Side-chain swaps in an antibody against a LysR-type helix-turn-helix domain

The surface this antibody covers is mostly helical, with a short loop at one edge, and it mixes charged side chains with small and nonpolar ones. It belongs to the target, an HTH lysR-type domain-containing protein from Eggerthellaceae. All structures and binding effects here are predicted by computation, and none has been measured in a laboratory.

Target sequence: MLLRQIQCFCAVCETGSFTKAAQSLYITQSAVSQQMKNLETDLGVSLFKRGGRNLSLSNAGKRFYEETSTILAQIDTAKKNAHQVGEEAGELIK

Starting antibody Fv: VH: EVQLLESGGGLVQPGGSLRLSCAASGFEFDIKRMSWVRQAPGKGLEWVSAISGSSRRIYYADSVKGRFTISRDNSKNTLYLQMNSLRAEDTAVYYCVKALQLYYYAYSGTFDSWGRGTTVTVSS VL: QSVLTQPPSVSEAPGQRVTIACSGSSSNIGRNDVSWYQQLPGKAPTLLIYYKGKRPSGVSDRFSGSKSGTSASLAISGLQSEDEADYYCAAADIERKTGVFGGGTKVTVL

Backbone model:
């Protein structure tokens, strides 16, 4: 399971559209779709319901979205903390 | 189109109770974080409360803790705010708001959709 | 009162640029992105700026946001009479575990 797959999944959930998620991530819609299939395979569960015309999350998908949205926020906080510590210690790179 | 419609505001005496409702449409309500934000007459915005899609994460401003209860009924696409032990300082327009989630905490103050507001007046 | 500090008012002539400061702390602006809202007289607020300076669809590129350290700034270029409004900054506060707002800034077009 890769961080990129989680970012793609959360972008799909936020926008409600594979196409809009792809636009926001600067990749193709088919790449987003493949990342979602790979993520479901890695998790061993379906994150999306099948057979509808509209995008719909499974119960597992709803829970995963709720949890991973918070995890991505925590990763952003960790990045900012690491950068601040590095700045104070004279460890920044260009 | 996202629509948020608040109701349940009114005039109430100090110590009284009101329940605000917010009818939501145009998005997958049951996965989206929702919040209440209020604005006293002639004053700025004040963050009041937030609730996650599953209701597993709930947050309150210190000014309302113990008196207000946020809740949601995902089968009815409705957000609620139960307000008890009302005080004059709770007089405000109350907004139902939809929060962004990607890269945000459940209590974040980033709201992409706002209702029209409902007015609560607490006066003798 | 408000957790984030904004000037109460700013004013400038049409076509000019105005900036609005928003000052916070390490628990809010220092660690979290700042959002900005426009509130026209008698209306609900609307989102102008969010995550790292993005604008929602339909928001003019005359609006831009930036932050450095524990402070943020909203800039309005090409000021128009339609920009007369109250402007609010907001952020998550990780110590309070709440959203926090600035006190608001009234923009006047002279």
């Amino acid at each position: 399971m890769l961080l990129r797959q989680i970012q793609c999944f959360c972008a799909v959930c936020e926008t409600g559209s594979f196409t809009k998620a792809a636009q926001s991530l600067y990749i193709t819609q088919s790449a987003v779709s493949q990342q979602m299939k790979n993520l479901e395979t890695d998790l061993g569960v379906s994150l999306f319901k099948r057979g509808g015309r509209n995008l719909s999350l499974s119960n597992a998908g709803k829970r995963f979205y709720e949890e991973t949205s918070t995890i991505l926020a925590q990763i952003d906080t960790a990045k900012k903390n690491a950068h601040q510590v590095g700045e104070e210690a004279g460890e920044l790179i260009k | 189109e996202v629509q948020l419609l608040e109701s349940g505001g009114g005039l109430v005496q100090p110590g009284g109770s009101l329940r605000l409702s917010c009818a939501a449409s145009g998005f997958e309500f049951d996965i989206k974080r929702m919040s209440w934000v209020r604005q006293a007459p002639g004053k700025g915005l004040e963050w009041v409360s937030a609730i996650s899609g599953s209701s597993r994460r709930i947050y309150y401003a210190d000014s309302v803790k113990g008196r207000f209860t946020i809740s949601r009924d995902n089968s009815k696409n409705t957000l609620y705010l139960q307000m008890n032990s009302l005080r004059a300082e709770d007089t405000a327009v109350y907004y139902c708001v939809k929060a962004l989630q990607l890269y945000y905490y459940a209590y974040s103050g980033t709201f992409d959709s706002w209702g029209r507001g409902t007015t609560v007046t607490v006066s003798s | 009162q408000s957790v984030l500090t904004q000037p109460p008012s700013v004013s400038e002539a049409p076509g000019q640029r105005v900036t609005i400061a928003c000052s916070g702390s390490s628990s809010n602006i220092g660690r979290n992105d700042v959002s900005w809202y426009q509130q026209l007289p008698g209306k609900a607020p609307t989102l102008l700026i969010y995550y790292k300076g993005k604008r929602p669809s339909g928001v003019s590129d005359r609006f831009s946001g930036s932050k450095s350290g524990t402070s943020a700034s909203l800039a309005i270029s090409g000021l128009q009479s339609e920009d007369e409004a109250d402007y609010y900054c907001a952020a998550a506060d990780i110590e309070r575990k709440t959203g926090v707002f600035g006190g608001g800034t009234k923009v006047t077009v002279l």

Residues are numbered sequentially along each chain, without an antibody numbering scheme. Binder residues are marked heavy-chain or light-chain. Each candidate is built on the template, the best design so far, and compared with it.

Does valine in place of heavy-chain Lys32, with phenylalanine in place of heavy-chain Arg33 and histidine in place of heavy-chain Tyr104, strengthen binding? Prediction: no, binding weakens greatly. In the template, the CDR-H1 lysine hydrogen-bonds to the backbone of target Cys13 and Glu14, the arginine to target Thr70, and the CDR-H3 tyrosine only grazes the surface. Valine and phenylalanine side chains cannot make such bonds, which may matter, but the candidate has no reliable pose to examine.

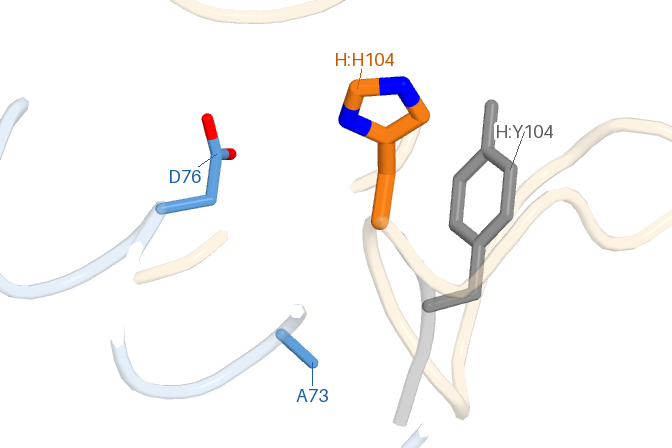
Histidine in place of heavy-chain Tyr104 near target Ala73 and Asp76, with the old side chain gray, the new one orange and target residues blue. Throughout, dashed lines are the polar contacts of just the one model drawn; the text counts only contacts that most of the models share.

Would serine in place of heavy-chain Tyr104 give a better binder? Prediction: yes, a better binder. Both side chains merely brush target Ser69 and Ala73, but heavy-chain Arg33 now gains a hydrogen bond to target Ser69. Removing a bulky ring that contributes little may let its neighbors settle closer. This candidate becomes the template.

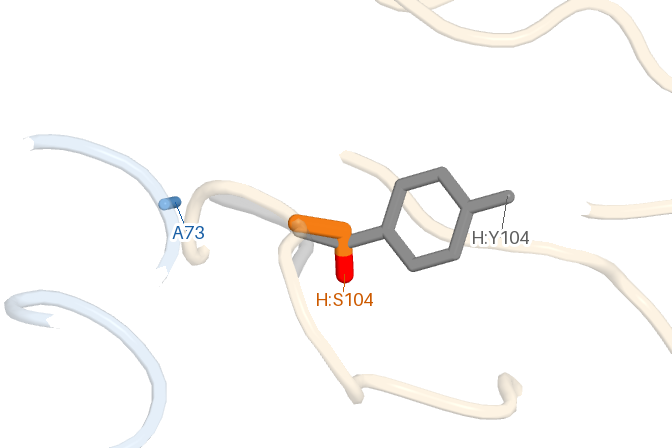
Serine in place of heavy-chain Tyr104, beside target Ala73.

Is there any binding benefit from lysine in place of heavy-chain Ser52 and isoleucine in place of heavy-chain Ser104? Prediction: none, the pair is a severe liability. The first serine, in CDR-H2, sits lightly against target Glu66, and the second against target Ser69 and Ala73. Larger side chains could crowd either spot, though no trustworthy pose emerges to test that idea.

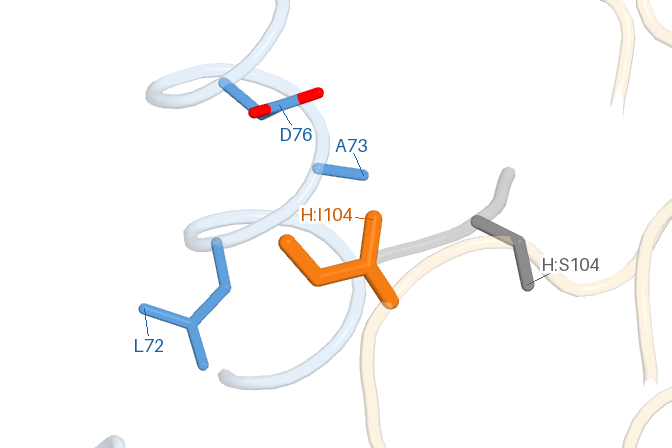
Isoleucine in place of heavy-chain Ser104, with target Leu72, Ala73 and Asp76.

Is binding stronger with glycine in place of heavy-chain Ser54, aspartate in place of heavy-chain Ser104 and glutamine in place of light-chain Asn32? Prediction: no, binding weakens. Glycine keeps the backbone hydrogen bond to target Glu66 but loses the one from the serine hydroxyl, while the other new residues make only glancing contact. Neighboring CDR-H2 backbone gains bonds to that glutamate, yet contacts with target Cys13 and Glu14 are lost. No single swap can be blamed.

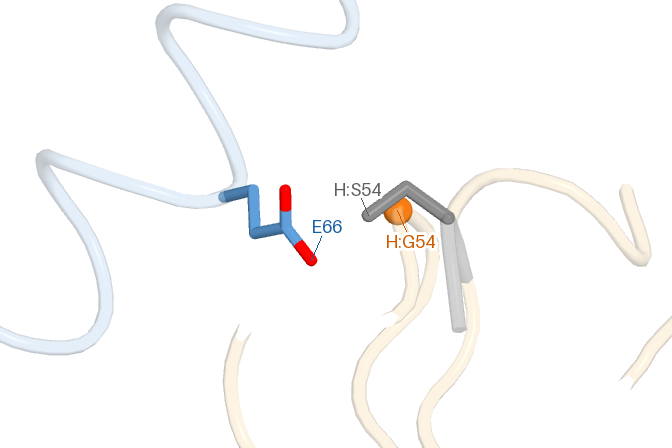
Glycine in place of heavy-chain Ser54, beside target Glu66.

Would alanine in place of heavy-chain Arg56 and asparagine in place of heavy-chain Ser104 make a better binder? Prediction: no, a worse one. The CDR-H2 arginine rests against target Arg63 despite their like charges, whereas alanine hardly reaches target Glu66. The asparagine stays at the fringe. Lost packing may outweigh any relief from repulsion, although the swaps are not tested separately.

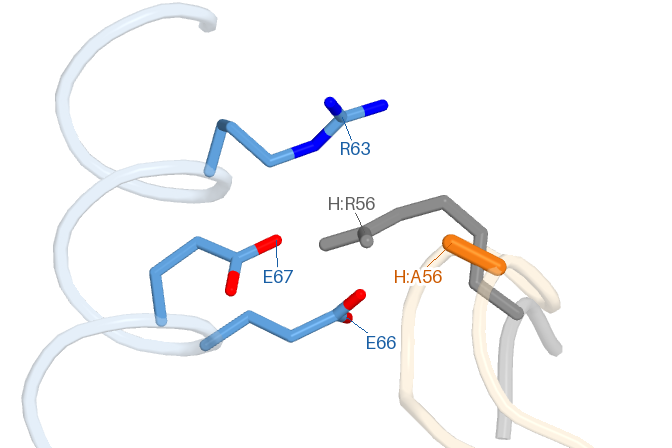
Alanine in place of heavy-chain Arg56, with target Arg63, Glu66 and Glu67.

Does binding benefit from tyrosine in place of heavy-chain Arg57 and valine in place of heavy-chain Ala106? Prediction: yes, there is a benefit. The CDR-H2 arginine's salt bridge to target Glu67 becomes a hydrogen bond, and the tyrosine also lies against target Glu66. Valine, like alanine, just skims target Thr70. A ring that offers both packing and a hydroxyl plausibly suits these glutamates, but the credit belongs to the pair, and both swaps enter the template.

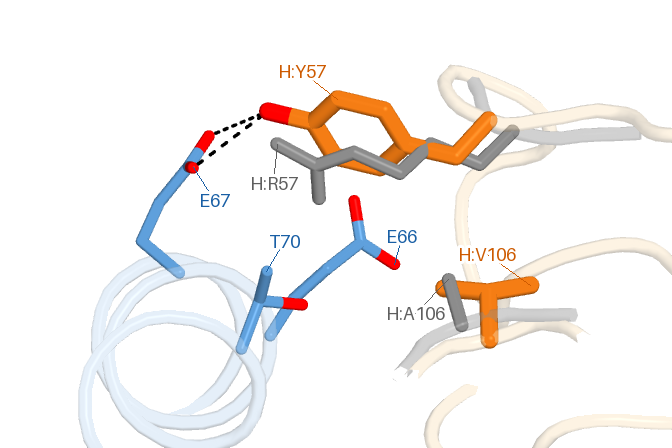
Tyrosine in place of heavy-chain Arg57 and valine in place of heavy-chain Ala106, with target Glu66, Glu67 and Thr70.

Do aspartate in place of heavy-chain Arg33 and isoleucine in place of heavy-chain Leu102 bring stronger binding? Prediction: no, binding weakens. The isoleucine, in CDR-H3, extends leucine's packing on target Cys10 and Glu14 to target Ala11 and Leu72, and its backbone bonds to that glutamate. Aspartate, however, loses the arginine's light touch on target Ser69 and Thr70. The contacts alone do not explain the decline, though a new negative charge may suit this glutamate-rich region poorly.

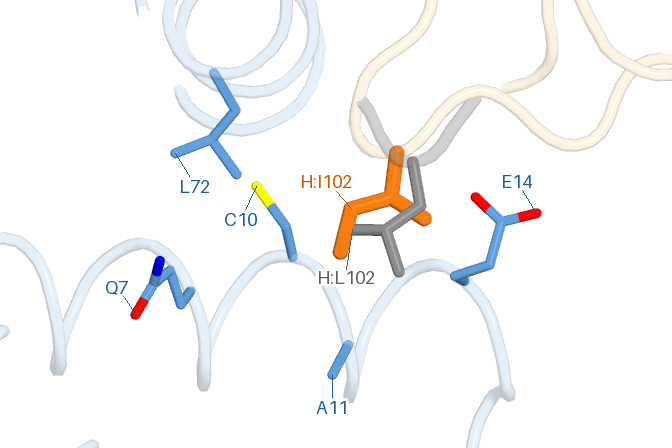
Isoleucine in place of heavy-chain Leu102, among target Gln7, Cys10, Ala11, Glu14 and Leu72.

Would a better binder come from leucine in place of heavy-chain Arg33, methionine in place of heavy-chain Tyr103 and tyrosine in place of light-chain Asp33? Prediction: no, a far worse one. Leucine makes no lasting contact. Methionine rests on target Asp76, giving up the CDR-H3 tyrosine's hydrogen bond to target Gln7 and its packing on target Leu72. The new CDR-L1 tyrosine engages target Asp76 and Lys80, but light-chain Arg31 loses its backbone bond to that lysine. Any of these changes could contribute.

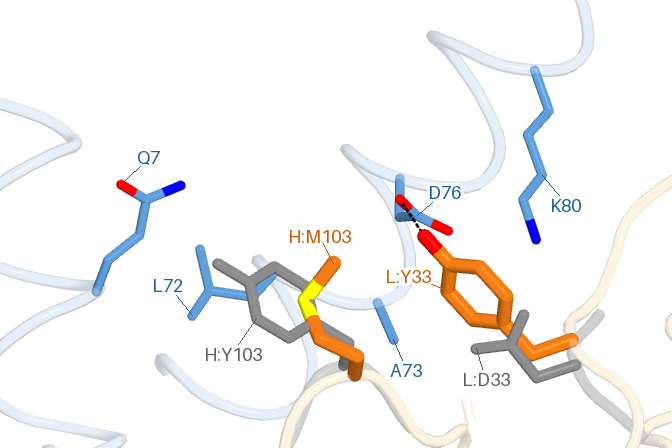
Methionine in place of heavy-chain Tyr103 and tyrosine in place of light-chain Asp33, with target Gln7, Leu72, Ala73, Asp76 and Lys80.

Is anything gained from proline in place of light-chain Asp33? Prediction: no, it is a major liability. The aspartate only brushes target Lys80, and proline has no steady contact. The pose shifts, however, and although new contacts form, heavy-chain Lys32 lets go of target Cys13 and heavy-chain Gln101 of target Glu14 and Tyr65. Proline may distort CDR-L1, and it also removes a negative charge near the target's lysine.

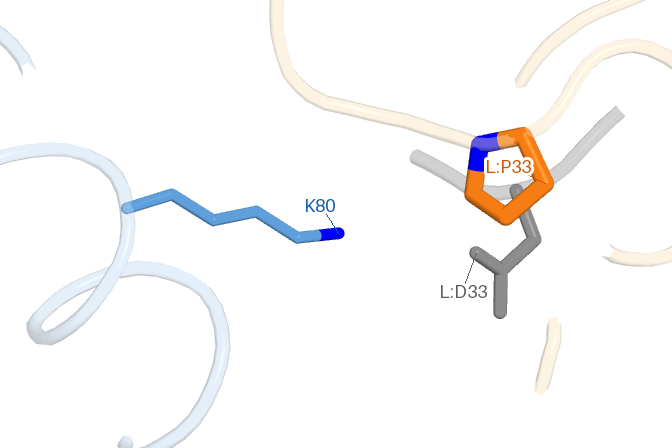
Proline in place of light-chain Asp33, near target Lys80.

Does tryptophan in place of heavy-chain Tyr105 strengthen binding? Prediction: no, binding weakens. Either ring at this CDR-H3 position packs against target Ala73 and Gln74, but only tyrosine hydrogen-bonds to target Thr77. With nothing else swapped, the missing hydroxyl is the likeliest cause.

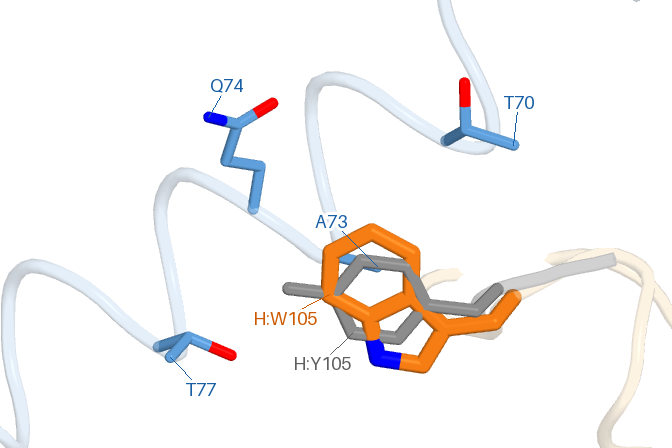
Tryptophan in place of heavy-chain Tyr105, with target Thr70, Ala73, Gln74 and Thr77.

Would tryptophan in place of heavy-chain Arg56 give a better binder? Prediction: no, a much worse one. In this template the arginine both packs on target Arg63 and forms a salt bridge with target Glu66. With tryptophan the antibody docks differently, and the ring lands on target Cys13, Gly16, Leu55, Ser56 and Leu57. The long, charged side chain appears to help hold the original pose.

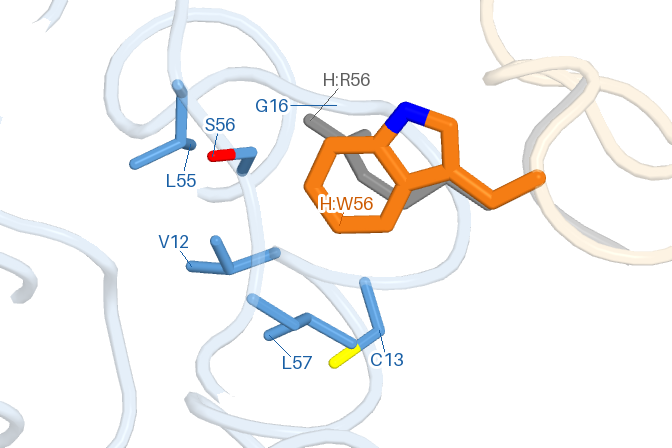
Tryptophan in place of heavy-chain Arg56, with the old binder laid onto the new pose, near target Val12, Cys13, Gly16, Leu55, Ser56 and Leu57.

Is there a binding benefit from isoleucine in place of heavy-chain Tyr103 and threonine in place of light-chain Arg31? Prediction: none, they are a heavy liability. Isoleucine keeps contact with target Leu72 but trades target Gln7 for Cys10 and Glu14, while heavy-chain Gln101 loses its backbone bond to that glutamate. Contacts from CDR-H1 to target Leu57 and Cys13 also disappear. In CDR-L1, threonine retains the backbone bond to target Lys80 but not arginine's hydrogen bonds to target Asn81 and Gln84, probably because it is too short.

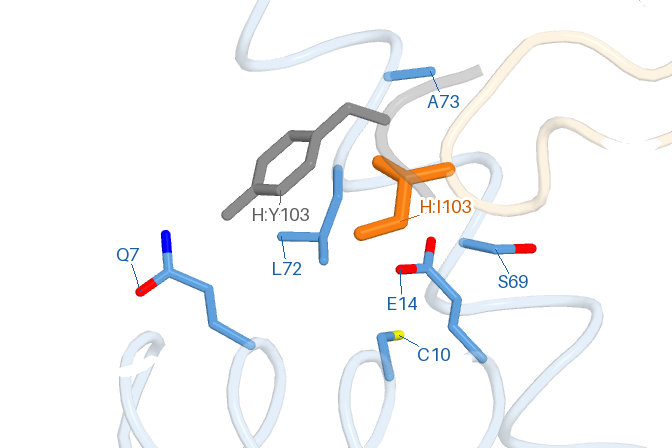
Isoleucine in place of heavy-chain Tyr103, with target Gln7, Cys10, Glu14, Ser69, Leu72 and Ala73.

Is binding stronger with glycine in place of heavy-chain Tyr103, methionine in place of heavy-chain Gly109 and leucine in place of light-chain Ile94? Prediction: yes, stronger binding results. Glycine gives up the tyrosine's hold on target Gln7 and only skims target Ser69, Leu72 and Ala73. Heavy-chain position 109 has no steady target contact either way, and the CDR-L3 leucine grazes target Thr77 as isoleucine does. These contacts do not account for the gain, which may come from a change in loop shape. All three swaps join the template.

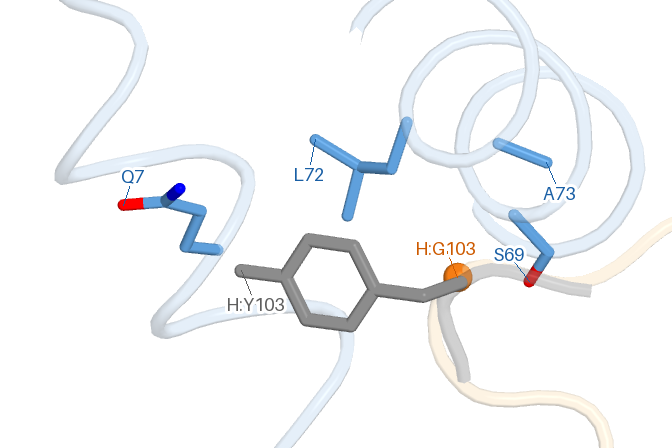
Glycine in place of heavy-chain Tyr103, with target Gln7, Ser69, Leu72 and Ala73.

Would histidine in place of heavy-chain Ser54 make a better binder? Prediction: no, a far worse one. Histidine packs on target Lys62 and keeps the backbone bond to target Glu66, but the side-chain bond to that glutamate is gone. Nearby backbone gains bonds to it, while heavy-chain Arg33 switches from target Thr70 to Ser69 and heavy-chain Leu100 leaves target Glu14. The earlier glycine candidate loses that same leucine contact, suggesting that the serine hydroxyl helps align the wider interface.

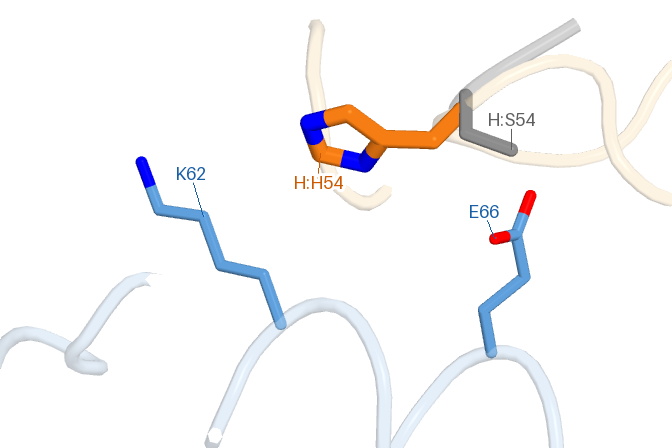
Histidine in place of heavy-chain Ser54, with target Lys62 and Glu66.

Does binding benefit from isoleucine in place of heavy-chain Leu100, lysine in place of light-chain Arg31 and phenylalanine in place of light-chain Leu94? Prediction: no, together they are a serious liability. Isoleucine still packs on target Glu14, and lysine keeps arginine's contacts with target Lys80 and Asn81 while adding target Gln84. Phenylalanine loses a faint contact with target Thr77. Elsewhere, heavy-chain Leu102 loses its backbone bond to target Glu14, and heavy-chain Tyr105 its packing on target Gln74. CDR-H3 may be seated less well, though the visible changes seem small for such a drop.

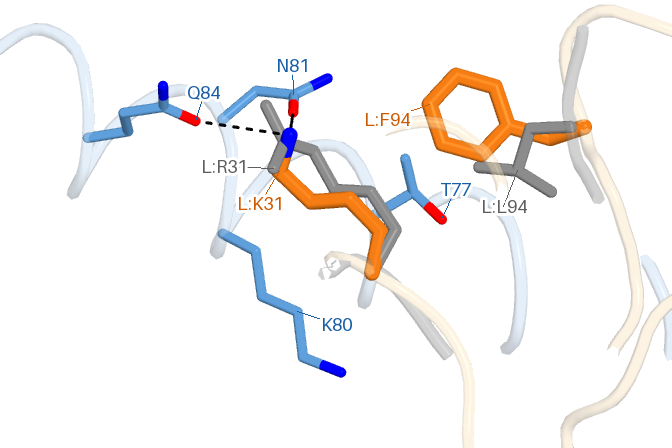
Lysine in place of light-chain Arg31 and phenylalanine in place of light-chain Leu94, with target Thr77, Lys80, Asn81 and Gln84.

Do tyrosine in place of heavy-chain Lys32, asparagine in place of heavy-chain Arg56 and isoleucine in place of heavy-chain Leu102 strengthen binding? Prediction: no, binding weakens sharply. In the template, the lysine lightly meets target Cys13, Glu14 and Tyr65, the arginine forms its salt bridge with target Glu66, and the leucine rests on target Cys10 and Glu14. The candidate has no dependable pose. Losing the arginine is one suspect, given the other swaps tried there.

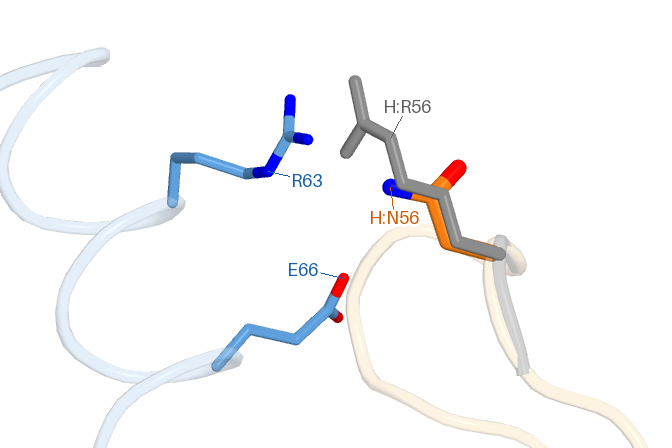
Asparagine in place of heavy-chain Arg56, with the candidate laid onto the earlier design's pose, near target Arg63 and Glu66.

The best design overall carries heavy-chain Tyr57, Gly103, Ser104, Val106 and Met109, along with light-chain Leu94. It is predicted to bind far better than the starting antibody, and its interface is modelled with confidence.

Final design: VH: EVQLLESGGGLVQPGGSLRLSCAASGFEFDIKRMSWVRQAPGKGLEWVSAISGSSRYIYYADSVKGRFTISRDNSKNTLYLQMNSLRAEDTAVYYCVKALQLGSYVYSMTFDSWGRGTTVTVSS VL: QSVLTQPPSVSEAPGQRVTIACSGSSSNIGRNDVSWYQQLPGKAPTLLIYYKGKRPSGVSDRFSGSKSGTSASLAISGLQSEDEADYYCAAADLERKTGVFGGGTKVTVL

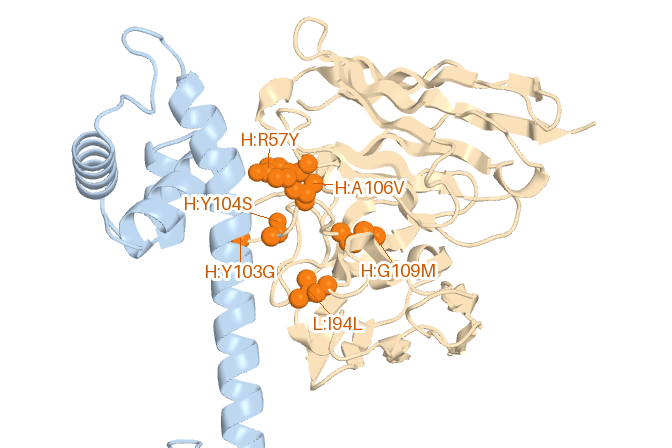
The whole final complex, with the target pale blue, the binder pale orange and side chains that differ from the start as orange spheres.

Against this target, the predictions favor a close polar grip on target Glu66: small residues at heavy-chain positions 52 to 54, including the Ser54 hydroxyl, with heavy-chain Arg56 supplying a salt bridge and heavy-chain Tyr57 packing alongside and bonding to target Glu67. Target Glu14 takes backbone hydrogen bonds and aliphatic packing from heavy-chain residues 100 to 102. In CDR-H1, heavy-chain Asp30 pairs with target Lys62, heavy-chain Ile31 covers target Leu57 and Tyr65, and heavy-chain Arg33 reaches target Thr70. Heavy-chain Tyr105 offers a ring to target Ala73 and Gln74 and a hydroxyl to target Thr77, while the long, polar light-chain Arg31 holds target Lys80 and Asn81.

The predictions also favor a small residue at heavy-chain position 104 and at least tolerate glycine beside it at 103. They argue against histidine at heavy-chain position 54, tryptophan at heavy-chain position 56 or 105, and proline at light-chain position 33. Every candidate that replaces heavy-chain Lys32 or Arg33 also fares worse, though always with other swaps present. New local contacts are a poor guide when they come at the expense of those around target Glu14 and Glu66.